# Shaping a nanobody against a bacterial VOC domain-containing protein

The starting design is a 113-residue nanobody with no well-defined way of sitting on its target, a bacterial VOC domain-containing protein (possibly just one domain of it). Nothing here is measured: all structures and effects on binding are a model's predictions.

Target sequence: MEMIPPGRLGWLDLTVDAAPEVRDFYSRVIGWKPEGVEMDGYDDFNMLDDTGEPAAGICHRKGMNAGIPPVWIPYFIVEDIETATKQAVRNGGEEVELRREEDGTLVLSILKDPAGAVFALFQSEEMDDEEDED

Starting nanobody: DVQLVESGGGLVQPGGSLRLSCAASESISIYHSMAWYRQGPGEQRELVAVIIKFNITSYADSVKGRFTISRDNAKNMVYLLMSNLRPEDTAVYYCNRGSGNPWGQGTQVTVSS

Backbone model:
Amino acid sequence: MEMIPPGRLGWLDLTVDAAPEVRDFYSRVIGWKPEGVEMDGYDDFNMLDDTGEPAAGICHRKGMNAGIPPVWIPYFIVEDIETATKQAVRNGGEEVELRREEDGTLVLSILKDPAGAVFALFQSEEMDDEEDED
Amino acid sequence: DVQLVESGGGLVQPGGSLRLSCAASESISIYHSMAWYRQGPGEQRELVAVIIKFNITSYADSVKGRFTISRDNAKNMVYLLMSNLRPEDTAVYYCNRGSGNPWGQGTQVTVSS
């Protein structure tokens, strides 16, 4: 499992109403190759670089993504997403959407900063315990 | 294209459990999406579970709470843990990465008393 340190950009998503057209726009401009990700009756897209690695996501504003603003959203990695989300709100940020697992664990926060810029947080995971594995 | 080999199917009684495995021929990035599908007799292939970036998961309503998708990217493996199996879960199960990738042979799950 690839580990990205807290404080770094972890991912980049764009969620738009015209996802296939925008997918093709970025394919022509950047050279990304789309790979479909099946959703409920439609595909969202992982945009692959020349090595075949996903470089960014382009998603429909449908289903779980219907409320996401249509801007490029940087996903930043934090050590403790609950604490970081509370800090954002306490410091003039605004919640756009929080996503939780069934047990209540927060896994993704989509927020606005005080200037209205949209960003997201997700929690860092350590590499699995390879040193302790027997 | 990534080649995918499904395994772990079998015959099980209602209420039983099985763990399916999917071995990929190439490295799976943490940013790739992986999914399990199933196809029952005379039916269309349907999405069962998906795991996307950041291990966010989604499930068909018919399996929610009973099935769990997971993956081990270091081993190029995807899993489907199936619990509390019902006769309507009988199907050939397939994993896949994305649209356009070739399908594997699948693994048969049969739930019968």

Numbering runs sequentially along each chain, not by an antibody scheme. Each step makes swaps in the reference, the best design so far, and is judged against it.

## Step 1

Q: Binder Ile52 in CDR2 and Ser99 in CDR3 have no reliable contacts. Would I52A/S99R strengthen the grip on the target?

A: No, the predicted grip weakens, so the starting design remains the reference. The variant's placement is also uncertain, and contacts cannot explain the loss.

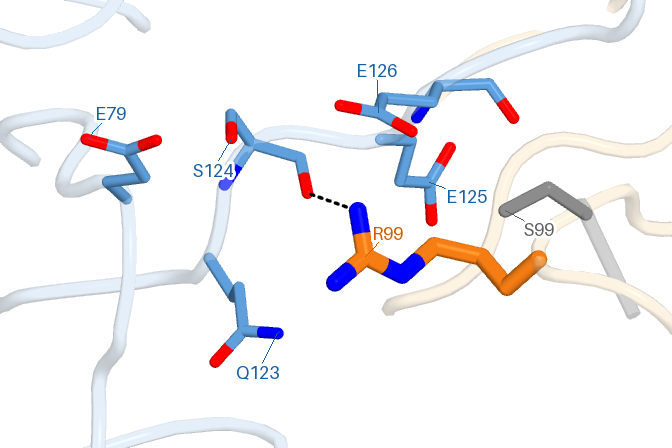
S99R near target Glu79, Glu125 and Glu126, with the old binder laid onto the new pose (old side chain gray, new orange, target residues blue). The close-ups each come from a single predicted structure, whose polar contacts are dashed; the description keeps to bonds found in a majority of the models.

## Step 2

Q: Binder Lys53 in CDR2 has no dependable contact either. Does K53H give the target a stronger partner?

A: Yes, a stronger partner is predicted, and K53H is kept. The nanobody now settles into place, with His53 hydrogen-bonding to target Trp11 and resting against Trp11 and Phe122. A compact ring probably suits this aromatic patch better than a flexible, charged chain.

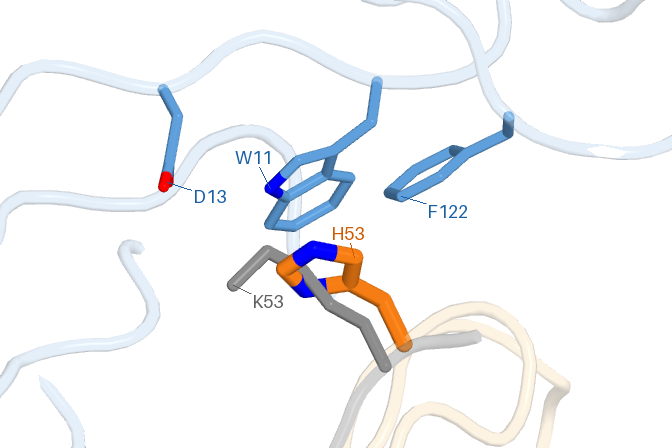
K53H with target Trp11, Asp13 and Phe122.

## Step 3

Q: Binder Tyr31 in CDR1 lies against target Trp11, Glu53 and Pro54, while Ile56 in CDR2 meets target Phe122. What is the verdict on Y31I/I56V: tighter, looser or the same?

A: Looser, by prediction, and the pair is dropped. The binder loses its defined position. Both side chains shrink, which may remove needed packing, though neither swap can be singled out.

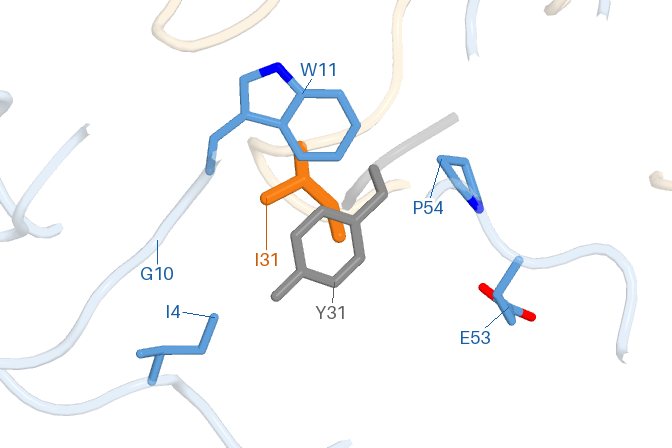
Y31I with target Trp11, Glu53 and Pro54.

## Step 4

Q: Binder Gly98 in CDR3 only grazes target Glu35 and Gly36. Would G98K strengthen the grip?

A: No, the modelled grip weakens and the reference stands. No clear pose emerges. Although lysine could complement the nearby acids, the loop may need glycine's small size or backbone freedom beside this target strand.

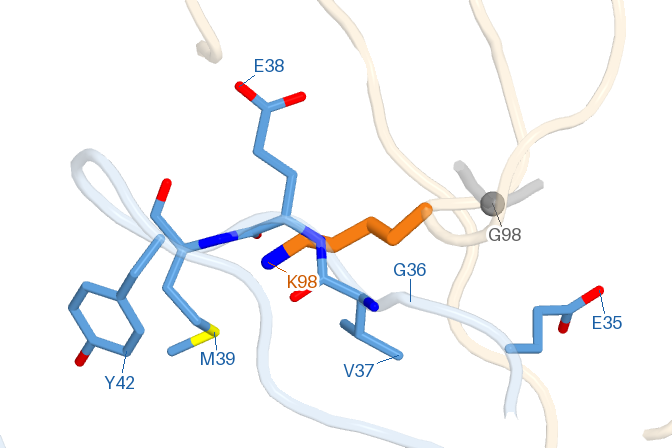
G98K laid onto the earlier design's pose, near target Glu35, Gly36 and Glu38.

## Step 5

Q: Binder Ser29 in CDR1 hydrogen-bonds to target Glu53. Binder Ser99 hydrogen-bonds to target Asp43 and, backbone to backbone, to Gly36. Does S29T/S99T make a stronger partner?

A: Yes, it is computed to be stronger and becomes the reference. Thr29 merely brushes target Glu53, but Thr99 keeps both bonds and adds packing against target Gly36, Glu38 and Asp43. Its extra methyl group plausibly helps, though the gain belongs to the pair.

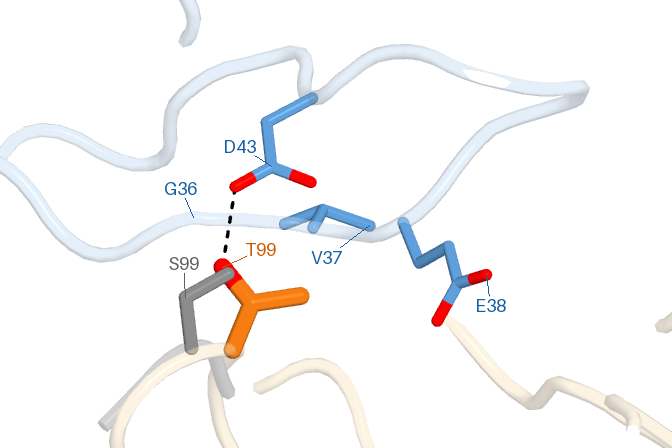
S99T with target Gly36, Glu38 and Asp43.

## Step 6

Q: Binder Ser33 in CDR1 touches target Val37 and hydrogen-bonds to Asn46; binder Ile56 rests on target Phe122. Is binding with S33A/I56L tighter, looser or the same?

A: About the same in the model, so the reference stays. Ala33 keeps target Val37 but loses the bond, while Leu56 reaches target Val107 as well as Phe122. The effects may be small or may cancel.

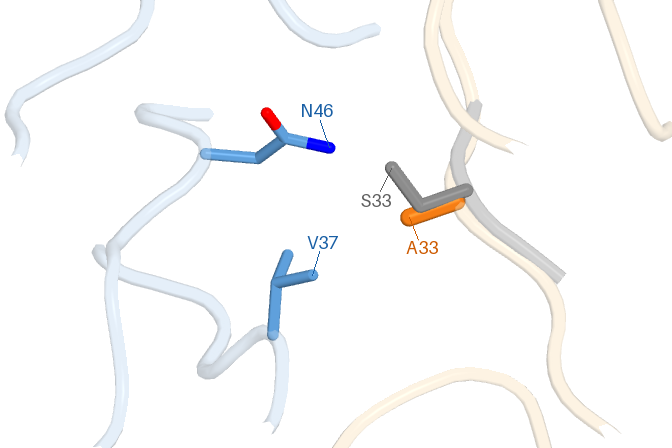
S33A with target Val37 and Asn46.

## Step 7

Q: Binder His53 sits against target Trp11 and Phe122, while Asn101 in CDR3 makes no lasting contact. Would H53K/N101D strengthen the grip?

A: No, the predicted grip is far weaker, and both swaps are discarded. The pose becomes uncertain again. Given step 2, losing histidine is the likely cause, although adding an acid against an acidic target may contribute.

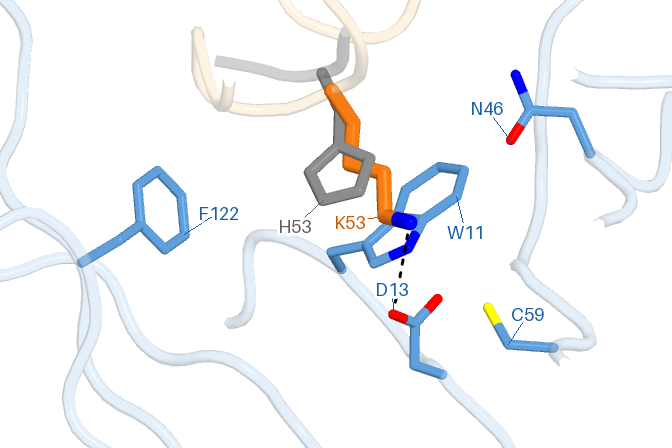
H53K with target Trp11, Asp13 and Phe122.

## Step 8

Q: Binder Asn55 in CDR2 hydrogen-bonds to target Glu125. Does N55D offer the target a stronger partner?

A: No, a roughly equivalent one is predicted, and asparagine stays. Asp55 puts a negative charge close to target Glu125 at little apparent cost, perhaps because that glutamate lies in a loop that can adjust.

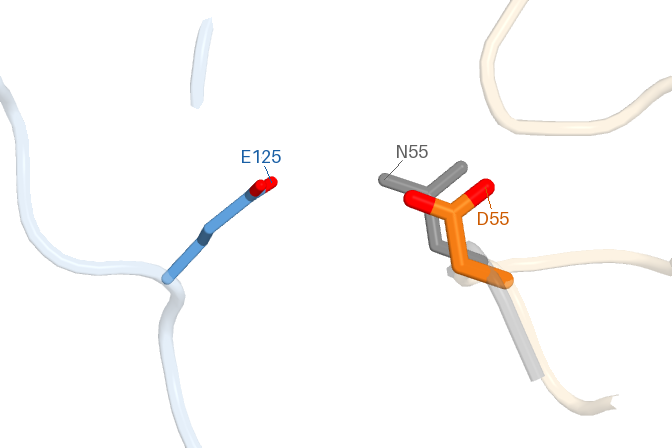
N55D with target Glu125.

## Step 9

Q: Binder Thr29 lightly touches target Glu53, and binder Ile56 leans on target Phe122. What is the verdict on T29I/I56V: tighter, looser or the same?

A: Much looser, as computed, so neither is kept. The binder has no dependable placement. Valine may be too short to hold target Phe122, which would fit step 3 and leucine's tolerance in step 6, but these swaps all come in pairs.

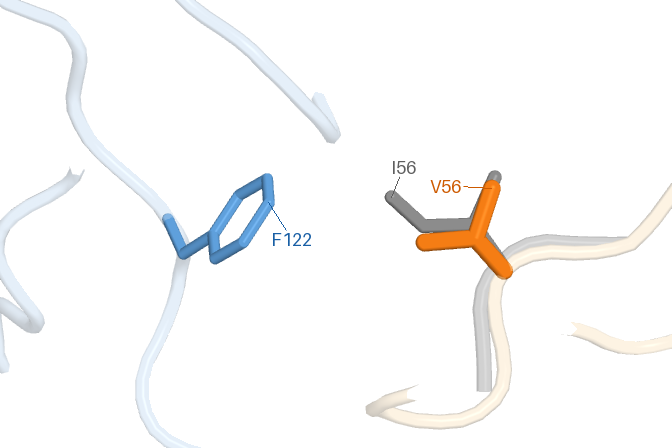
I56V laid onto the earlier design's pose, beside target Phe122.

## Step 10

Q: Binder Tyr31 contacts target Ile4, Trp11, Glu53 and Pro54; binder Thr99 bonds to target Gly36 and Asp43. Would Y31F/T99P strengthen the grip?

A: No, a weaker grip is expected, and the reference holds. Phe31 loses target Glu53 while adding Met1 and Gly10. Pro99 still touches target Gly36 and Glu38 but forms neither hydrogen bond. Binder Phe54 also loses target Ile4 and Gly10, and binder Ile56 leaves Phe122. Proline's lack of a backbone NH and a hydroxyl is a plausible cause, though Y31F may share the blame.

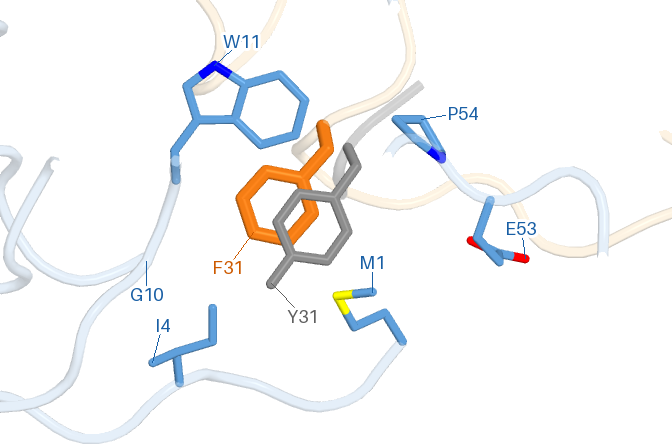
Y31F with target Met1, Ile4, Trp11 and Pro54.

## Step 11

Q: Binder Tyr31 fills the patch around target Trp11, and binder Ser33 meets target Val37 and Asn46. Does Y31I/S33Q make a stronger partner?

A: No, a far weaker one is predicted, and it is set aside. No settled pose remains. Losing the ring may cost packing, and glutamine may be too long for serine's space.

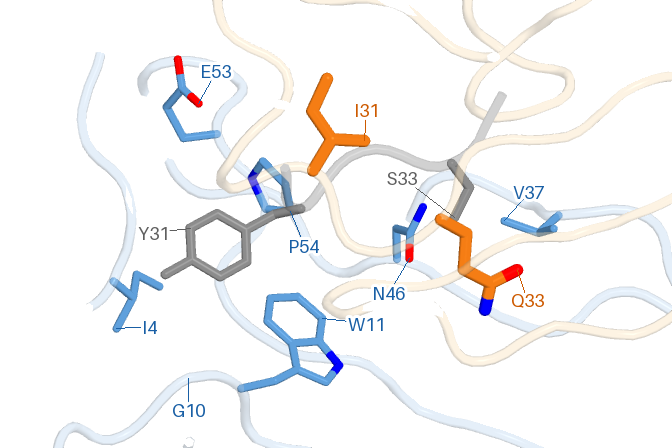
Y31I/S33Q with target Trp11, Val37, Asn46 and Pro54.

## Step 12

Q: Binder Ser33 and Asn55 hydrogen-bond to target Asn46 and Glu125, respectively. Does S33K/N55D leave binding tighter, looser or the same?

A: Far looser in the prediction, leaving the reference unchanged. The variant cannot be placed reliably. Since N55D alone changes little, suspicion falls on lysine, which may crowd the target's strands.

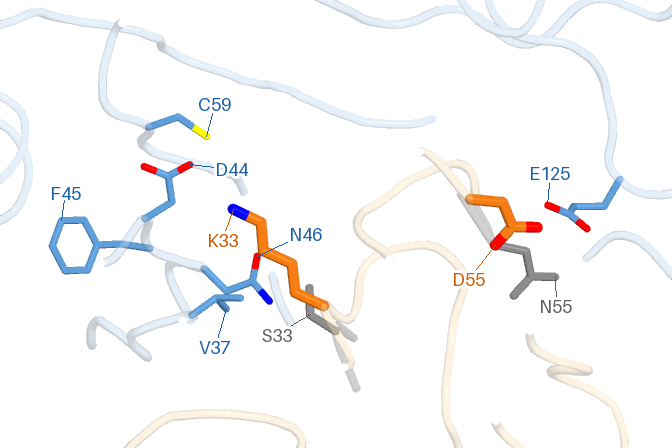
S33K/N55D with target Val37, Asn46 and Glu125.

## Step 13

Q: Binder Phe54 in CDR2 contacts target Ile4, Gly10, Trp11, Ile77 and Phe122; binder Ser33 still meets target Val37 and Asn46. Would S33A/F54L strengthen the grip?

A: Yes, predicted binding strengthens, and both swaps carry forward. Ala33 touches target Val37, Leu54 retains only target Phe122, and binder Ile30 gains contact with target Glu2. The swapped residues touch less than before, so contacts do not readily explain the gain.

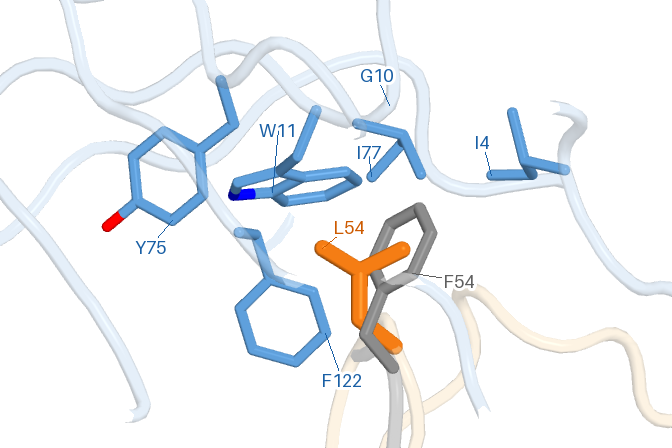
F54L with target Ile4, Trp11, Ile77 and Phe122.

## Step 14

Q: Binder Ile52 only skims target Val37, and Gly100 in CDR3 has no consistent contact. Does I52K/G100S give the target a stronger partner?

A: Yes, it is modelled as stronger and becomes the reference. Lys52 lies against target Val37, presumably through its long hydrocarbon stem, and its charge may suit the acidic surface. Ser100 makes no steady contact but could influence its loop, so the credit cannot be divided.

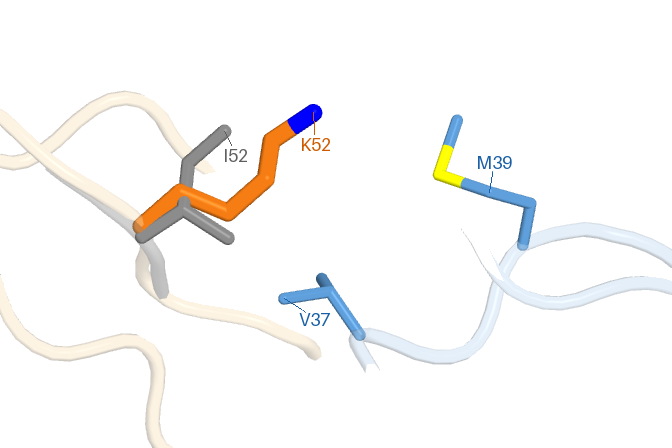
I52K with target Val37 and Met39.

## Step 15

Q: Binder Tyr31 still sits among target Ile4, Trp11, Glu53 and Pro54. What is the verdict on Y31T: tighter, looser or the same?

A: Much looser, by prediction, so tyrosine stays. Thr31 keeps target Trp11 and Pro54 and bonds through its backbone to Asn46, but loses Ile4 and Glu53. Binder His32, Lys52 and Arg97 lose contacts with target Gly52, Val37 and Glu35, respectively. New contacts from binder Leu47 to target Met39 and binder Leu54 to target Tyr75 do not compensate. The large ring appears to help seat the whole interface.

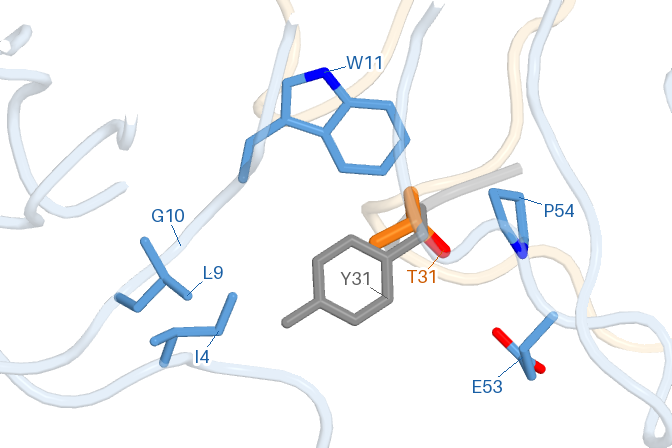
Y31T with target Ile4, Trp11, Glu53 and Pro54.

## What this target wants

The best design comes from step 14. It carries S29T/S33A/I52K/K53H/F54L/S99T/G100S and is predicted to bind far better than the start, with a confidently modelled interface.

Final nanobody: DVQLVESGGGLVQPGGSLRLSCAASESITIYHAMAWYRQGPGEQRELVAVIKHLNITSYADSVKGRFTISRDNAKNMVYLLMSNLRPEDTAVYYCNRGTSNPWGQGTQVTVSS

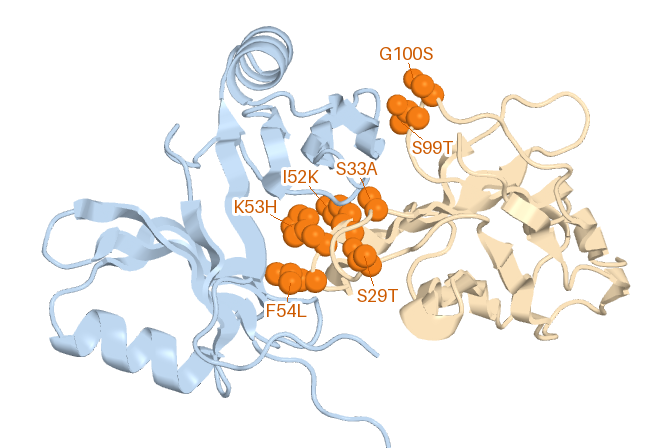
The final complex, with the target pale blue, the binder pale orange and side chains that differ from the start as orange spheres.

The predictions favor rings against target Trp11: tyrosine at binder position 31 and hydrogen-bonding histidine at 53, each supported by a lone swap. Beside them, hydrophobic Leu54 and Ile56 cover target Phe122, with Leu54 also reaching target Gly10 and Ile77 in the final model.

Along the target strand from Glu35 to Glu38, the favored binder has Thr99 bonding to the Gly36 backbone and nearby Asp43, with small Ala33 and long Lys52 against target Val37. Polar contacts complete the interface: binder Arg97 forms a salt bridge with target Glu35, while binder His32, framework Tyr37 and Asn55 hydrogen-bond to target Gly52, Glu38 and Glu125, respectively. That last bond appears dispensable.

The predictions argue against a smaller, non-aromatic residue at binder position 31 and against lysine at 53 or 98, despite the target's many acids. Long side chains at 33, valine at 56 and proline at 99 also look unfavorable, though that evidence comes only from paired swaps.